# Shaping an antibody Fv against MutT

The target is the mutator protein MutT from Hyphomicrobiales.

Target sequence: MPGIGTFPVVGVMALVVQDQRILMVRRTKAPDAGRWSFPAGKVELGEAIEAAALRELFEETRVRAAVCGITVVTDAITRSSSGAVQSHFAIFGALCQWAGGEPVAGDDATEARWISSAEMRSLDLALAFDVAGLAHAALAASLCG

Starting design: VH: EVQLQQSGAELVKPGASVKLSCTASGFTYTNYAIHWVKQRPEKGLEWIGRINMNSGNTKYDPKFQDKATITADTSSNTAYLQLSSLTSEDTAVYYCAGEVNSYLEYWGQGTTLTVSS VL: DIQMTQSPASLSASVGETVTITCRASGNIAGNLAWYQQKQGKSPQLLVYNTDDLDDGVPSRFSGSGSGTQYSLKINSLQPEDFGSYYCQHYLGPPYTFGGGTKLEIK

Computed backbone of the complex, before any changes:
């Protein structure tokens, strides 16, 4: 019975830029516990991708933002020691412009901070995807509009 | 199936350097990190450091920052542990371990290093 | 940096007994703790991750528990194959330190 009933899960992340910094969170739970990544989560049934990104952003950091566009589409696939697919996320990344609020870590993160390129070099970044590359691309893209 | 194959046993003189290798296979479509772990005879496990096999980023336990250098060749899925200025305290088995989900799910067979005067 | 204190350092027990091994973290690790088993002359193997999740193929007589800074591994009804060394490790940021280990010997 391979039908663990699973399909790829739709995920979102918020790439929020302001003043040459990008908003990052330090994860509390595996995978990538204690590592830095972006505010992220699952798209809920009936929820638009951009709305999901902003909801997760606010839940995790209390930050509000305007979505510039969906600039990332990628997969995060993990496997068990037996080789079976343990999880598969199809992830949309929303480039966002800060619109208010100062970061305060939510229940699912230990810290939330604005991170410069220089600061990022010393951080323990998540493995799930190319966090540094995505961050640099977001910082380089100029702001919405 | 994930496998980590480590290089063979080494016998070296004090003051020398050595480079141990760990070749990974089976991490298809999965980002991963390789960790290095030291175990002296009849002693516990000590975490040395790790390398992100996608980015090349490294982190070390401060105790090993001046002793160990971790590198990788991503085209061959091989991580390396270089140990410098060897002393008898470096005599140990060195394990590589593979991480996908924060914990060390995959382990190599270990490489025995003997530093003998 | 977070340090792990594991106890006891050694333990003698008979087949069929129940034993408990403990780990204390010097700071809150939020359930980011794994247990490894190492049999004589072999590499370590993952037993438990995220405090209480059993790795594939691990018998249900093993169980993990804990939160915050206090964690335990319980082995019910010991079997001959359970003797060896056990290590905890946290993974809430580097350094990813191990506990000192517990050597479990047959009485």
């Amino acid at each position: 019975m391979p039908g663990i009933g699973t399909f790829p899960v739709v995920g979102v992340m918020a790439l929020v830029v302001q003043d040459q910094r990008i908003l990052m969170v330090r994860r509390t739970k595996a995978p990538d516990a204690g590592r830095w990544s972006f505010p992220a989560g699952k798209v809920e049934l009936g929820e638009a991708i951009e709305a999901a990104a902003l909801r997760e952003l606010f839940e995790e950091t209390r930050v509000r933002a305007a979505v510039c566009g969906i600039t990332v589409v990628t997969d995060a696939i993990t496997r068990s020691s037996s080789g079976a697919v343990q999880s598969h996320f199809a992830i949309f990344g929303a480039l966002c412009q800060w619109a208010g609020g100062e970061p305060v870590a939510g229940d699912d993160a230990t810290e939330a901070r604005w991170i410069s390129s220089a600061e990022m070099r010393s951080l323990d970044l998540a493995l799930a995807f190319d966090v540094a590359g995505l961050a640099h691309a977001a910082l380089a893209a100029s702001l919405c509009g | 199936e994930v496998q980590l194959q480590q290089s063979g046993a080494e016998l070296v003189k004090p003051g020398a350097s050595v480079k141990l290798s760990c070749t990974a296979s089976g991490f298809t479509y999965t980002n991963y990190a390789i960790h290095w772990v030291k175990q002296r005879p009849e002693k516990g496990l000590e975490w040395i450091g790790r390398i992100n096999m996608n980015s090349g980023n490294t982190k070390y336990d401060p105790k090993f920052q001046d002793k160990a250098t971790i590198t990788a060749d991503t085209s061959s899925n091989t991580a390396y542990l270089q140990l410098s200025s060897l002393t008898s305290e470096d005599t140990a088995v060195y394990y590589c371990a593979g991480e996908v989900n924060s914990y060390l799910e995959y382990w190599g067979q270990g490489t025995t290093l003997t530093v003998s005067s | 940096d977070i340090q792990m204190t594991q106890s006891p350092a050694s333990l003698s027990a008979s087949v069929g007994e129940t034993v408990t091994i403990t780990c204390r973290a010097s700071g809150n690790i939020a359930g980011n703790l794994a247990w490894y088993q190492q049999k004589q002359g072999k590499s370590p193997q993952l037993l438990v991750y995220n405090t209480d999740d059993l790795d594939d193929g691990v018998p249900s007589r093993f169980s993990g528990s804990g939160s915050g800074t206090q964690y335990s591994l319980k082995i019910n009804s010991l079997q001959p194959e359970d003797f060896g060394s056990y290590y905890c490790q946290h993974y809430l940021g580097p350094p990813y330190t191990f506990g000192g280990g517990t050597k479990l010997e047959i009485k």

H: and L: mark heavy- and light-chain residues, numbered sequentially along each chain; unprefixed residues belong to the target. All structures and outcomes here are computed predictions, not laboratory measurements.

The starting design forms salt bridges from H:Glu99 to Arg35 and from H:Arg50 to Asp124. H:Ala33 and H:Asn52 rest against Leu127, and H:Tyr106 against Ser81. H:Asn31, H:Ser102 and L:Asn32 hydrogen-bond to target loop backbones. This design begins as the current lead, against which each variant is compared.

## H:Asn31→Gly + H:Glu99→Pro + H:Val100→Tyr

Problem: H:Asn31 bonds to the Leu127 and Ala128 backbone, H:Glu99 pairs with Arg35 near like-charged Asp32, and H:Val100 grazes Leu127. What follows from replacing all three?

Solution: Predicted binding is greatly reduced, and no reliable pose emerges. Losing polar anchors or reshaping CDR-H3 could be responsible.

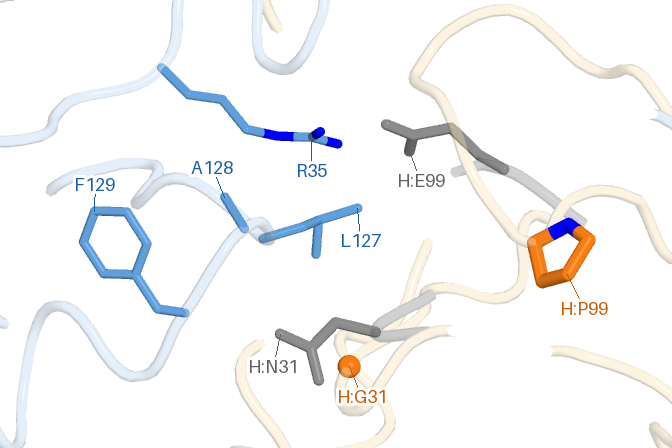
H:Asn31→Gly and H:Glu99→Pro are overlaid on the earlier pose near Arg35 and Leu127, with old side chains gray, new ones orange and target residues blue. Each close-up shows one of several predicted models, with close polar atoms joined by dashes; the text follows the consensus of the predictions, so the two can differ.

## H:Ser102→Asn + H:Tyr103→Trp

Problem: H:Ser102 bonds to the Asp32 and Ala33 backbone, while H:Tyr103 brushes Gln86. How do larger side chains fare?

Solution: The pair is predicted to be advantageous and becomes the current lead. H:Asn102 keeps both bonds and adds packing, H:Trp103 skims Ala30 and Gln86, and H:Asn101 now meets Pro31. A snugger fit against this loop may explain the gain.

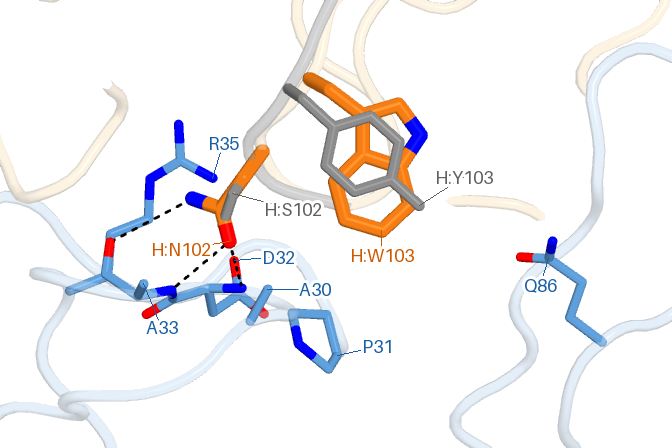
H:Ser102→Asn and H:Tyr103→Trp appear with Ala30, Asp32, Ala33 and Gln86.

## H:Asn31→Tyr + H:Trp103→Leu

Problem: H:Asn31 bonds to the backbone at Leu127, and H:Trp103 lightly touches Ala30 and Gln86. Can tyrosine and leucine serve here?

Solution: The variant is predicted to be severely damaging. H:Tyr31 lies against Leu127, Phe129 and Asp130 without the backbone bonds, and H:Leu103 has no stable contact. Added packing may be a poor substitute for the amide's bonds.

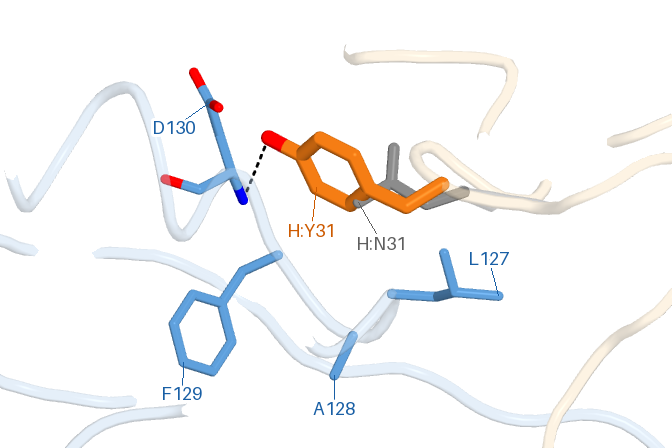
H:Asn31→Tyr is shown beside Leu127, Phe129 and Asp130.

## H:Tyr32→Ile + L:Asp55→Ala

Problem: H:Tyr32 only grazes Leu127, as L:Asp55 does Ser81. Do such light contacts matter?

Solution: Predicted binding is reduced. H:Ile32 still grazes Leu127, L:Ala55 loses touch, and packing elsewhere on Leu127, Pro31 and Asp124 disappears. The original residues may help position their neighbors.

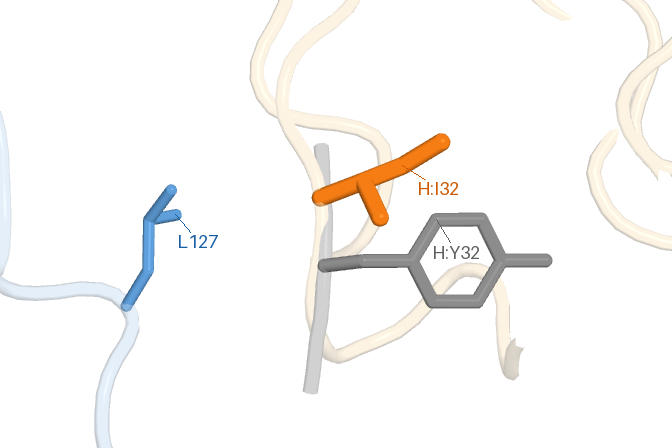
H:Tyr32→Ile is drawn with Leu127.

## L:Asp56→His + L:Leu92→Thr

Problem: L:Asp56 hydrogen-bonds to Ser80 and Ser82, and L:Leu92 rests on Ala33. What do histidine and threonine change?

Solution: Both together are predicted to be tolerated, leaving the current lead in place. L:His56 packs against Ser82 and Ala84, while L:Thr92 skims Ala33 and Gly34. Gains and losses apparently balance.

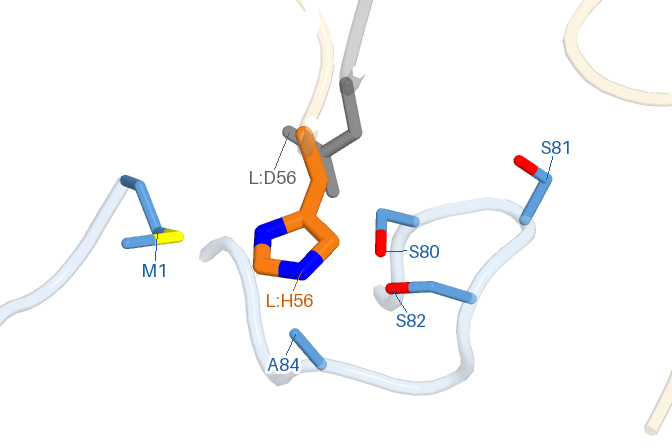
L:Asp56→His appears near Ser80, Ser82 and Ala84.

## H:Asn54→Ser + L:Asn32→Lys

Problem: H:Asn54 brushes Asp130, and L:Asn32 bonds to the Thr28 backbone. What happens when one shrinks and the other gains a charge?

Solution: Predicted binding is sharply reduced. L:Lys32 keeps the bond and meets Ala33, and H:Ser54 skims Leu125 through Leu127. However, the pose shifts and contacts around Leu127 rearrange, perhaps to accommodate the long lysine.

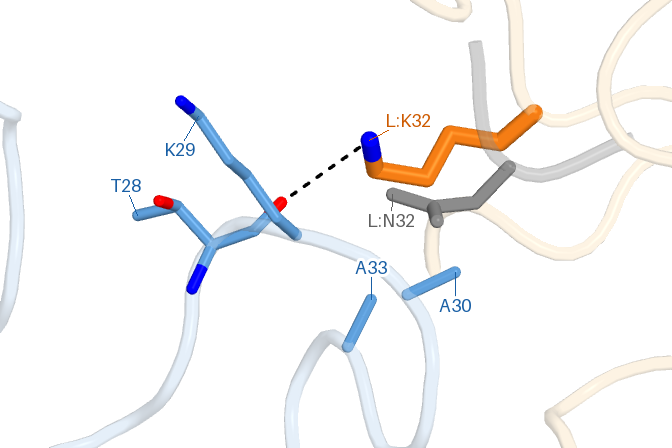
L:Asn32→Lys is shown with Thr28, Lys29 and Ala33.

## H:Val100→Pro + L:Asp55→Glu

Problem: H:Val100 lightly touches Leu127, and L:Asp55 lightly touches Ser81. What do a rigid ring and a longer acid bring?

Solution: Predicted binding is improved, making this the current lead. L:Glu55 packs against Ser80 and bonds to Gln86 and the Ser81 backbone, while H:Tyr29 gains a bond to the Arg79 backbone. Glutamate's extra methylene plausibly supplies the reach, though H:Pro100, still only grazing Leu127, may help by stiffening CDR-H3.

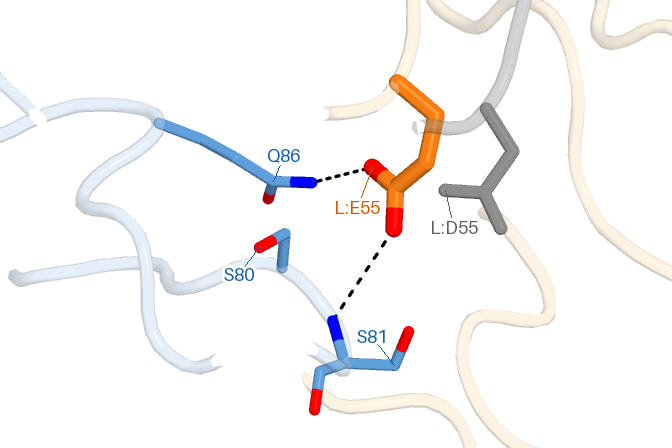
L:Asp55→Glu is drawn with Ser80, Ser81 and Gln86.

## H:Tyr106→Asp + L:Asn32→Gly + L:Tyr96→His

Problem: H:Tyr106 rests on Ser81, L:Asn32 now bonds to the Thr28 and Ala30 backbone, and L:Tyr96 brushes Arg35 and Asp124. How do smaller residues fare?

Solution: The combination is predicted to be highly damaging. H:Asp106 bonds to Ser81, but neither new light-chain residue holds a contact. One new bond probably cannot repay the lost packing and backbone bonds.

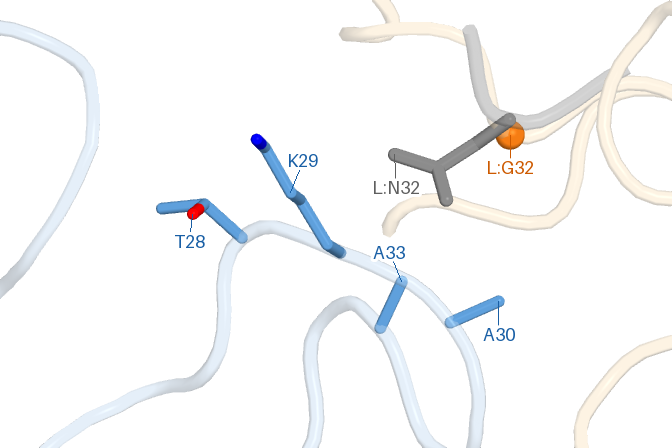
L:Asn32→Gly appears beside Thr28 and Ala30.

## H:Glu99→Gly + L:Asn32→Leu + L:Asp56→Asn

Problem: H:Glu99 pairs with Arg35, L:Asn32 bonds to Thr28 and Ala30, and L:Asp56 contacts Ser82 and Ala84. What is the effect of removing two charges and one position's amide?

Solution: Predicted binding is drastically reduced, with no dependable pose. Glycine cannot form the salt bridge and leucine's side chain cannot hydrogen-bond, so either could be the cause.

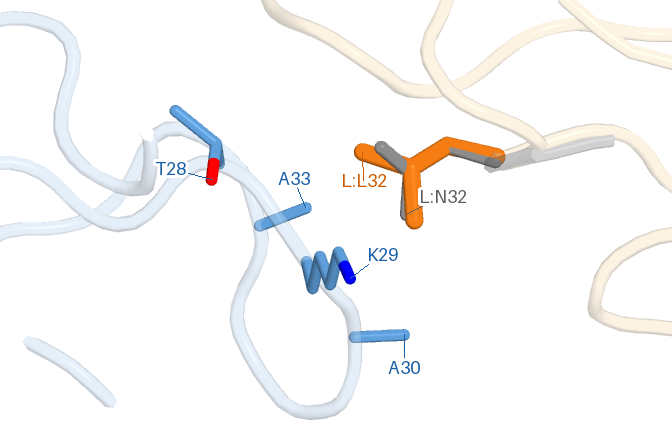
L:Asn32→Leu is overlaid on the earlier pose near Thr28 and Ala30.

## H:Asn31→Leu + L:Tyr91→Ser

Problem: H:Asn31 now packs against Leu127 and bonds to the backbone there and at Phe129, while L:Tyr91 skims Ala30 and Ala33. Do leucine and serine suit these spots?

Solution: This pair is predicted to be damaging. H:Leu31 lies against Leu127, Phe129 and Asp130 without bonding, and L:Ser91 grazes only Ala33. As with tyrosine at H:31, exposed backbone seems to prefer an amide partner.

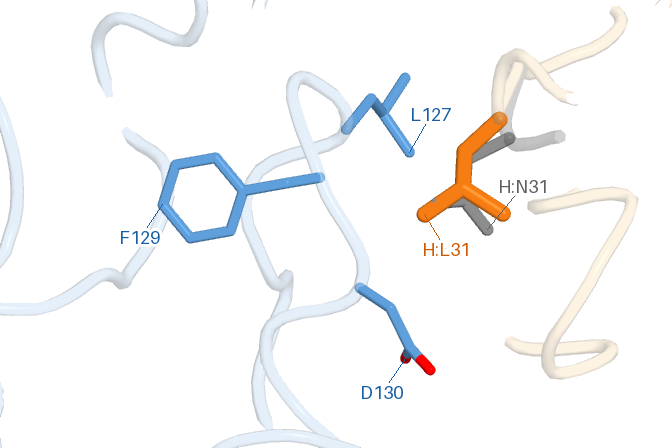
H:Asn31→Leu is shown with Leu127, Phe129 and Asp130.

## H:Arg50→Ser + H:Asn101→Phe

Problem: H:Arg50 pairs with Asp124 but sits near like-charged Arg35, and H:Asn101 touches Pro31 and bonds to Thr78. What comes of exchanging both?

Solution: Predicted binding is essentially unchanged, so the current lead stays. H:Ser50 loses contact, while H:Phe101 packs against Pro31, Thr78 and Ala128 and bonds backbone to backbone with Asp32. Relieved repulsion or added packing may offset the missing salt bridge.

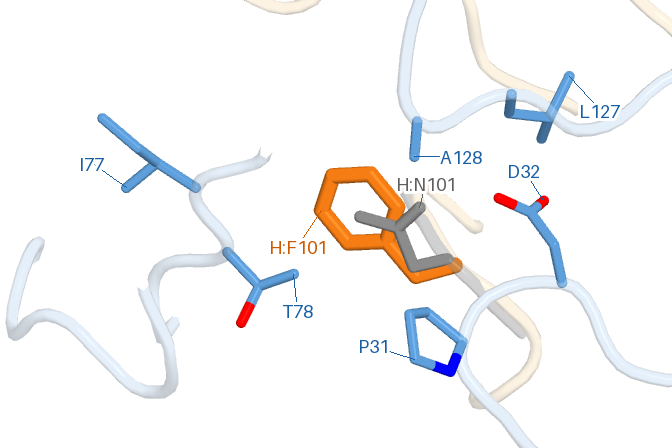
H:Asn101→Phe is drawn with Pro31, Asp32, Thr78 and Ala128.

## H:Tyr106→Arg + L:Leu92→Gln

Problem: H:Tyr106 rests on Ser81, while L:Leu92 packs against Thr28 and shares a backbone bond with Gly34. How do long polar replacements behave?

Solution: They are predicted to be strongly damaging. H:Arg106 still meets Ser81, but L:Gln92 only skims its surroundings, and packing on Pro31, Ser80 and Gln86 is lost elsewhere. The original shapes may brace both regions.

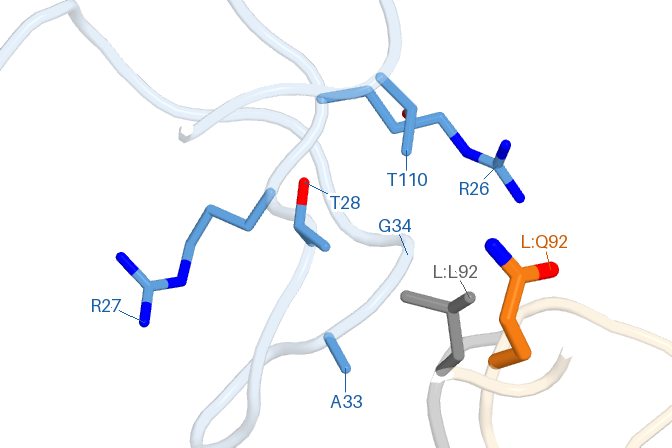
L:Leu92→Gln appears near Arg26, Thr28, Ala33 and Gly34.

## H:Ser55→Asn + H:Asn57→Met + L:Gly93→Asp

Problem: H:Ser55 has no stable contact, H:Asn57 brushes Ser122 through Asp124, and L:Gly93 grazes Arg26 and Gly34. What does enlarging all three do?

Solution: Predicted binding is improved, and this variant becomes the current lead. H:Met57 lies along Ser122, Leu123 and Asp124, L:Asp93 forms a salt bridge with Arg26, and H:Asn55 stays out of contact. The flexible hydrophobic chain and the charge pair are both plausible contributors.

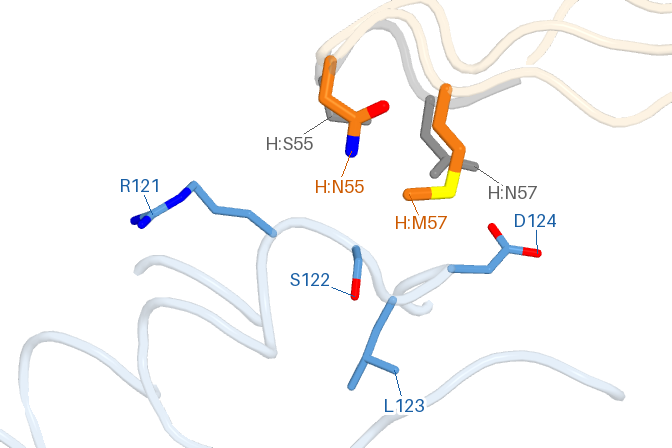
H:Asn57→Met and H:Ser55→Asn are shown with Ser122, Leu123 and Asp124.

## H:Tyr106→Thr + L:Asp93→Tyr

Problem: H:Tyr106 rests on Ser81, and L:Asp93 pairs with Arg26. What if the first loses a ring and the second gains one?

Solution: Predicted binding is greatly reduced. L:Tyr93 packs against Arg26, Gly34 and Thr110 and bonds to Thr110, but the salt bridge is gone. H:Thr106 only grazes Ser81, and L:Glu55 loses its hold on Ser80 and Ser81. Either loss could matter.

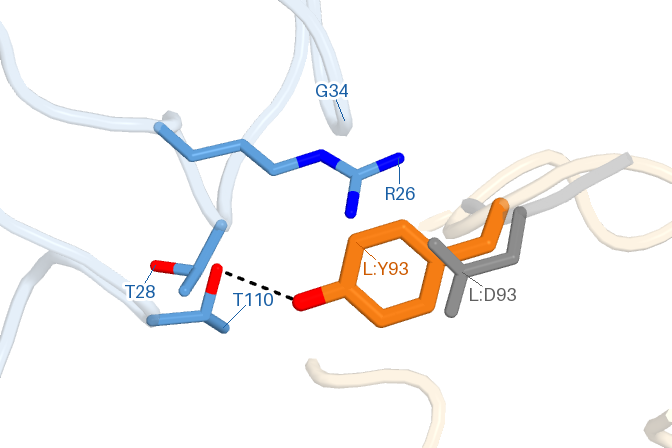
L:Asp93→Tyr is drawn with Arg26, Gly34 and Thr110.

## H:Tyr106→Ser + L:Tyr96→Arg

Problem: H:Tyr106 lies against Ser81, and L:Tyr96 brushes Asp124. Can serine and arginine stand in?

Solution: The variant is predicted to be damaging. L:Arg96 lands near Arg35, where repulsion is likely. H:Ser106 only skims Ser81, and L:Glu55 again loses its backbone bond there, suggesting that H:Tyr106 supports it.

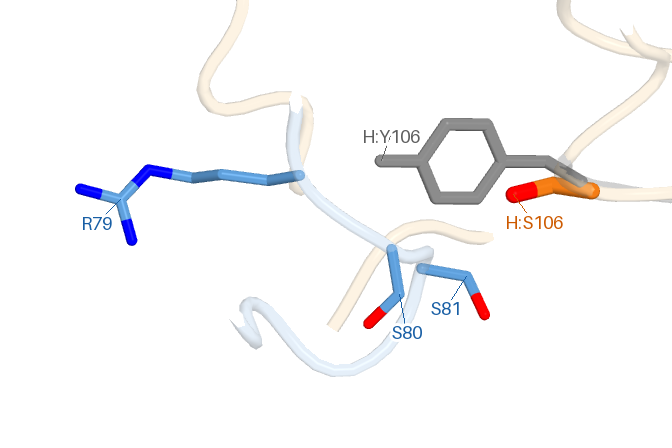
H:Tyr106→Ser appears beside Arg79, Ser80 and Ser81.

## H:Arg50→Ser + L:Glu55→Tyr

Problem: H:Arg50 pairs with Asp124 near Arg35, and L:Glu55 engages Ser80, Ser81 and Gln86. How does the interface respond to neutralizing both?

Solution: Predicted binding is steeply reduced. H:Ser50 has no stable contact, L:Tyr55 merely grazes Ser81, and H:Glu105 stops packing against Ser80 and Ser81. Because H:Arg50→Ser was tolerated earlier, losing the glutamate is the likelier cause, although that variant had a different partner mutation.

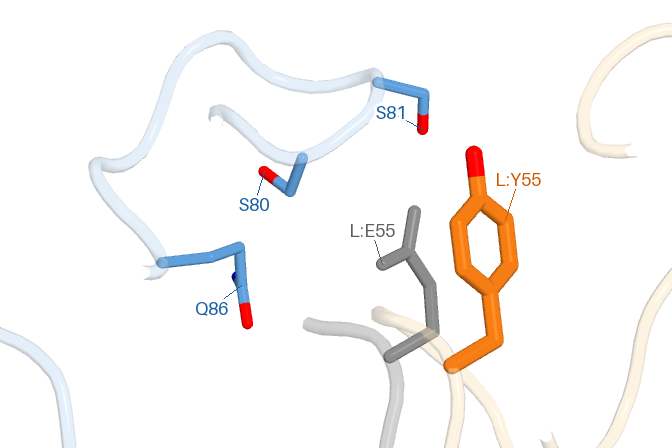
L:Glu55→Tyr is shown with Ser80, Ser81 and Gln86.

## H:Tyr29→Gly + H:Trp103→Pro

Problem: H:Tyr29 packs against Thr78 and bonds to the Arg79 backbone, while H:Trp103 rests on Gln86. What do glycine and proline do in their place?

Solution: The pair is predicted to be very damaging. Neither new residue holds a contact, and H:Asn101 and H:Glu105 lose packing on Thr78, Ser80 and Ser81. The rings probably steady this whole patch.

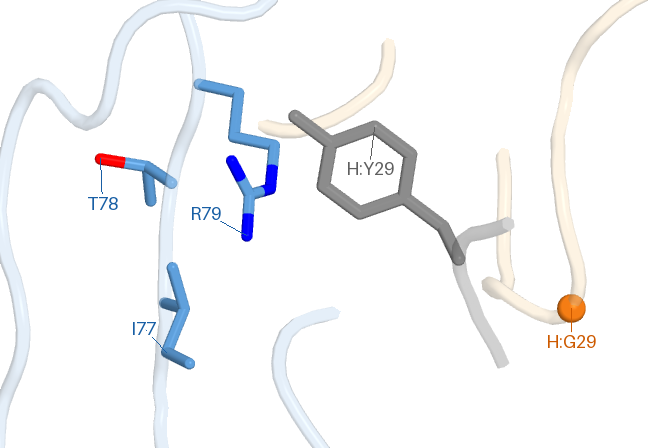
H:Tyr29→Gly is drawn with Ile77, Thr78 and Arg79.

## The final design

The best design carries H:Ser55→Asn + H:Asn57→Met + H:Val100→Pro + H:Ser102→Asn + H:Tyr103→Trp + L:Asp55→Glu + L:Gly93→Asp. Its predicted binding is greatly improved over the start, and its interface is modelled with confidence.

Final sequence: VH: EVQLQQSGAELVKPGASVKLSCTASGFTYTNYAIHWVKQRPEKGLEWIGRINMNNGMTKYDPKFQDKATITADTSSNTAYLQLSSLTSEDTAVYYCAGEPNNWLEYWGQGTTLTVSS VL: DIQMTQSPASLSASVGETVTITCRASGNIAGNLAWYQQKQGKSPQLLVYNTDDLEDGVPSRFSGSGSGTQYSLKINSLQPEDFGSYYCQHYLDPPYTFGGGTKLEIK

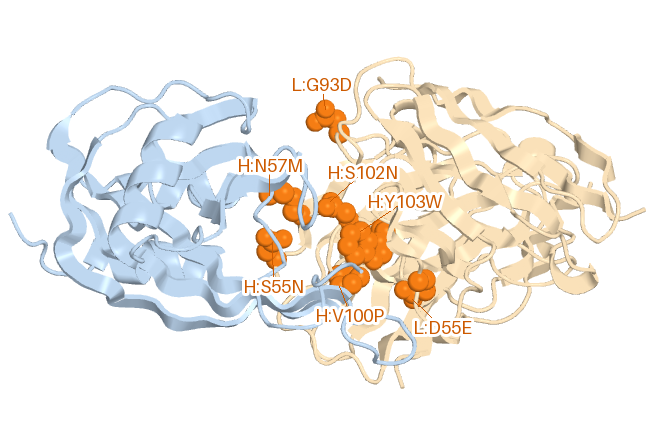
The final complex shows the target in pale blue, the binder in pale orange and the changed side chains as orange spheres.

## What this target wants

Every variant combines mutations, so individual preferences are inferences. The predictions favor acids facing the target's arginines: H:Glu99 at Arg35 and L:Asp93 at Arg26. They favor asparagine at H:31, H:102 and L:32, where a compact amide can bond to exposed loop backbone.

Around Thr78 through Gln86, they favor the reach of L:Glu55 and H:Glu105, flanked by the aromatic H:Tyr29, H:Trp103 and H:Tyr106. H:Met57 suits the stretch from Ser122 to Asp124. H:50, H:101 and L:56 appear more flexible.

The predictions argue against trading the backbone-binding amides for hydrophobic bulk, stripping those aromatic rings, removing the acids that face arginines, or adding positive charge beside Arg35.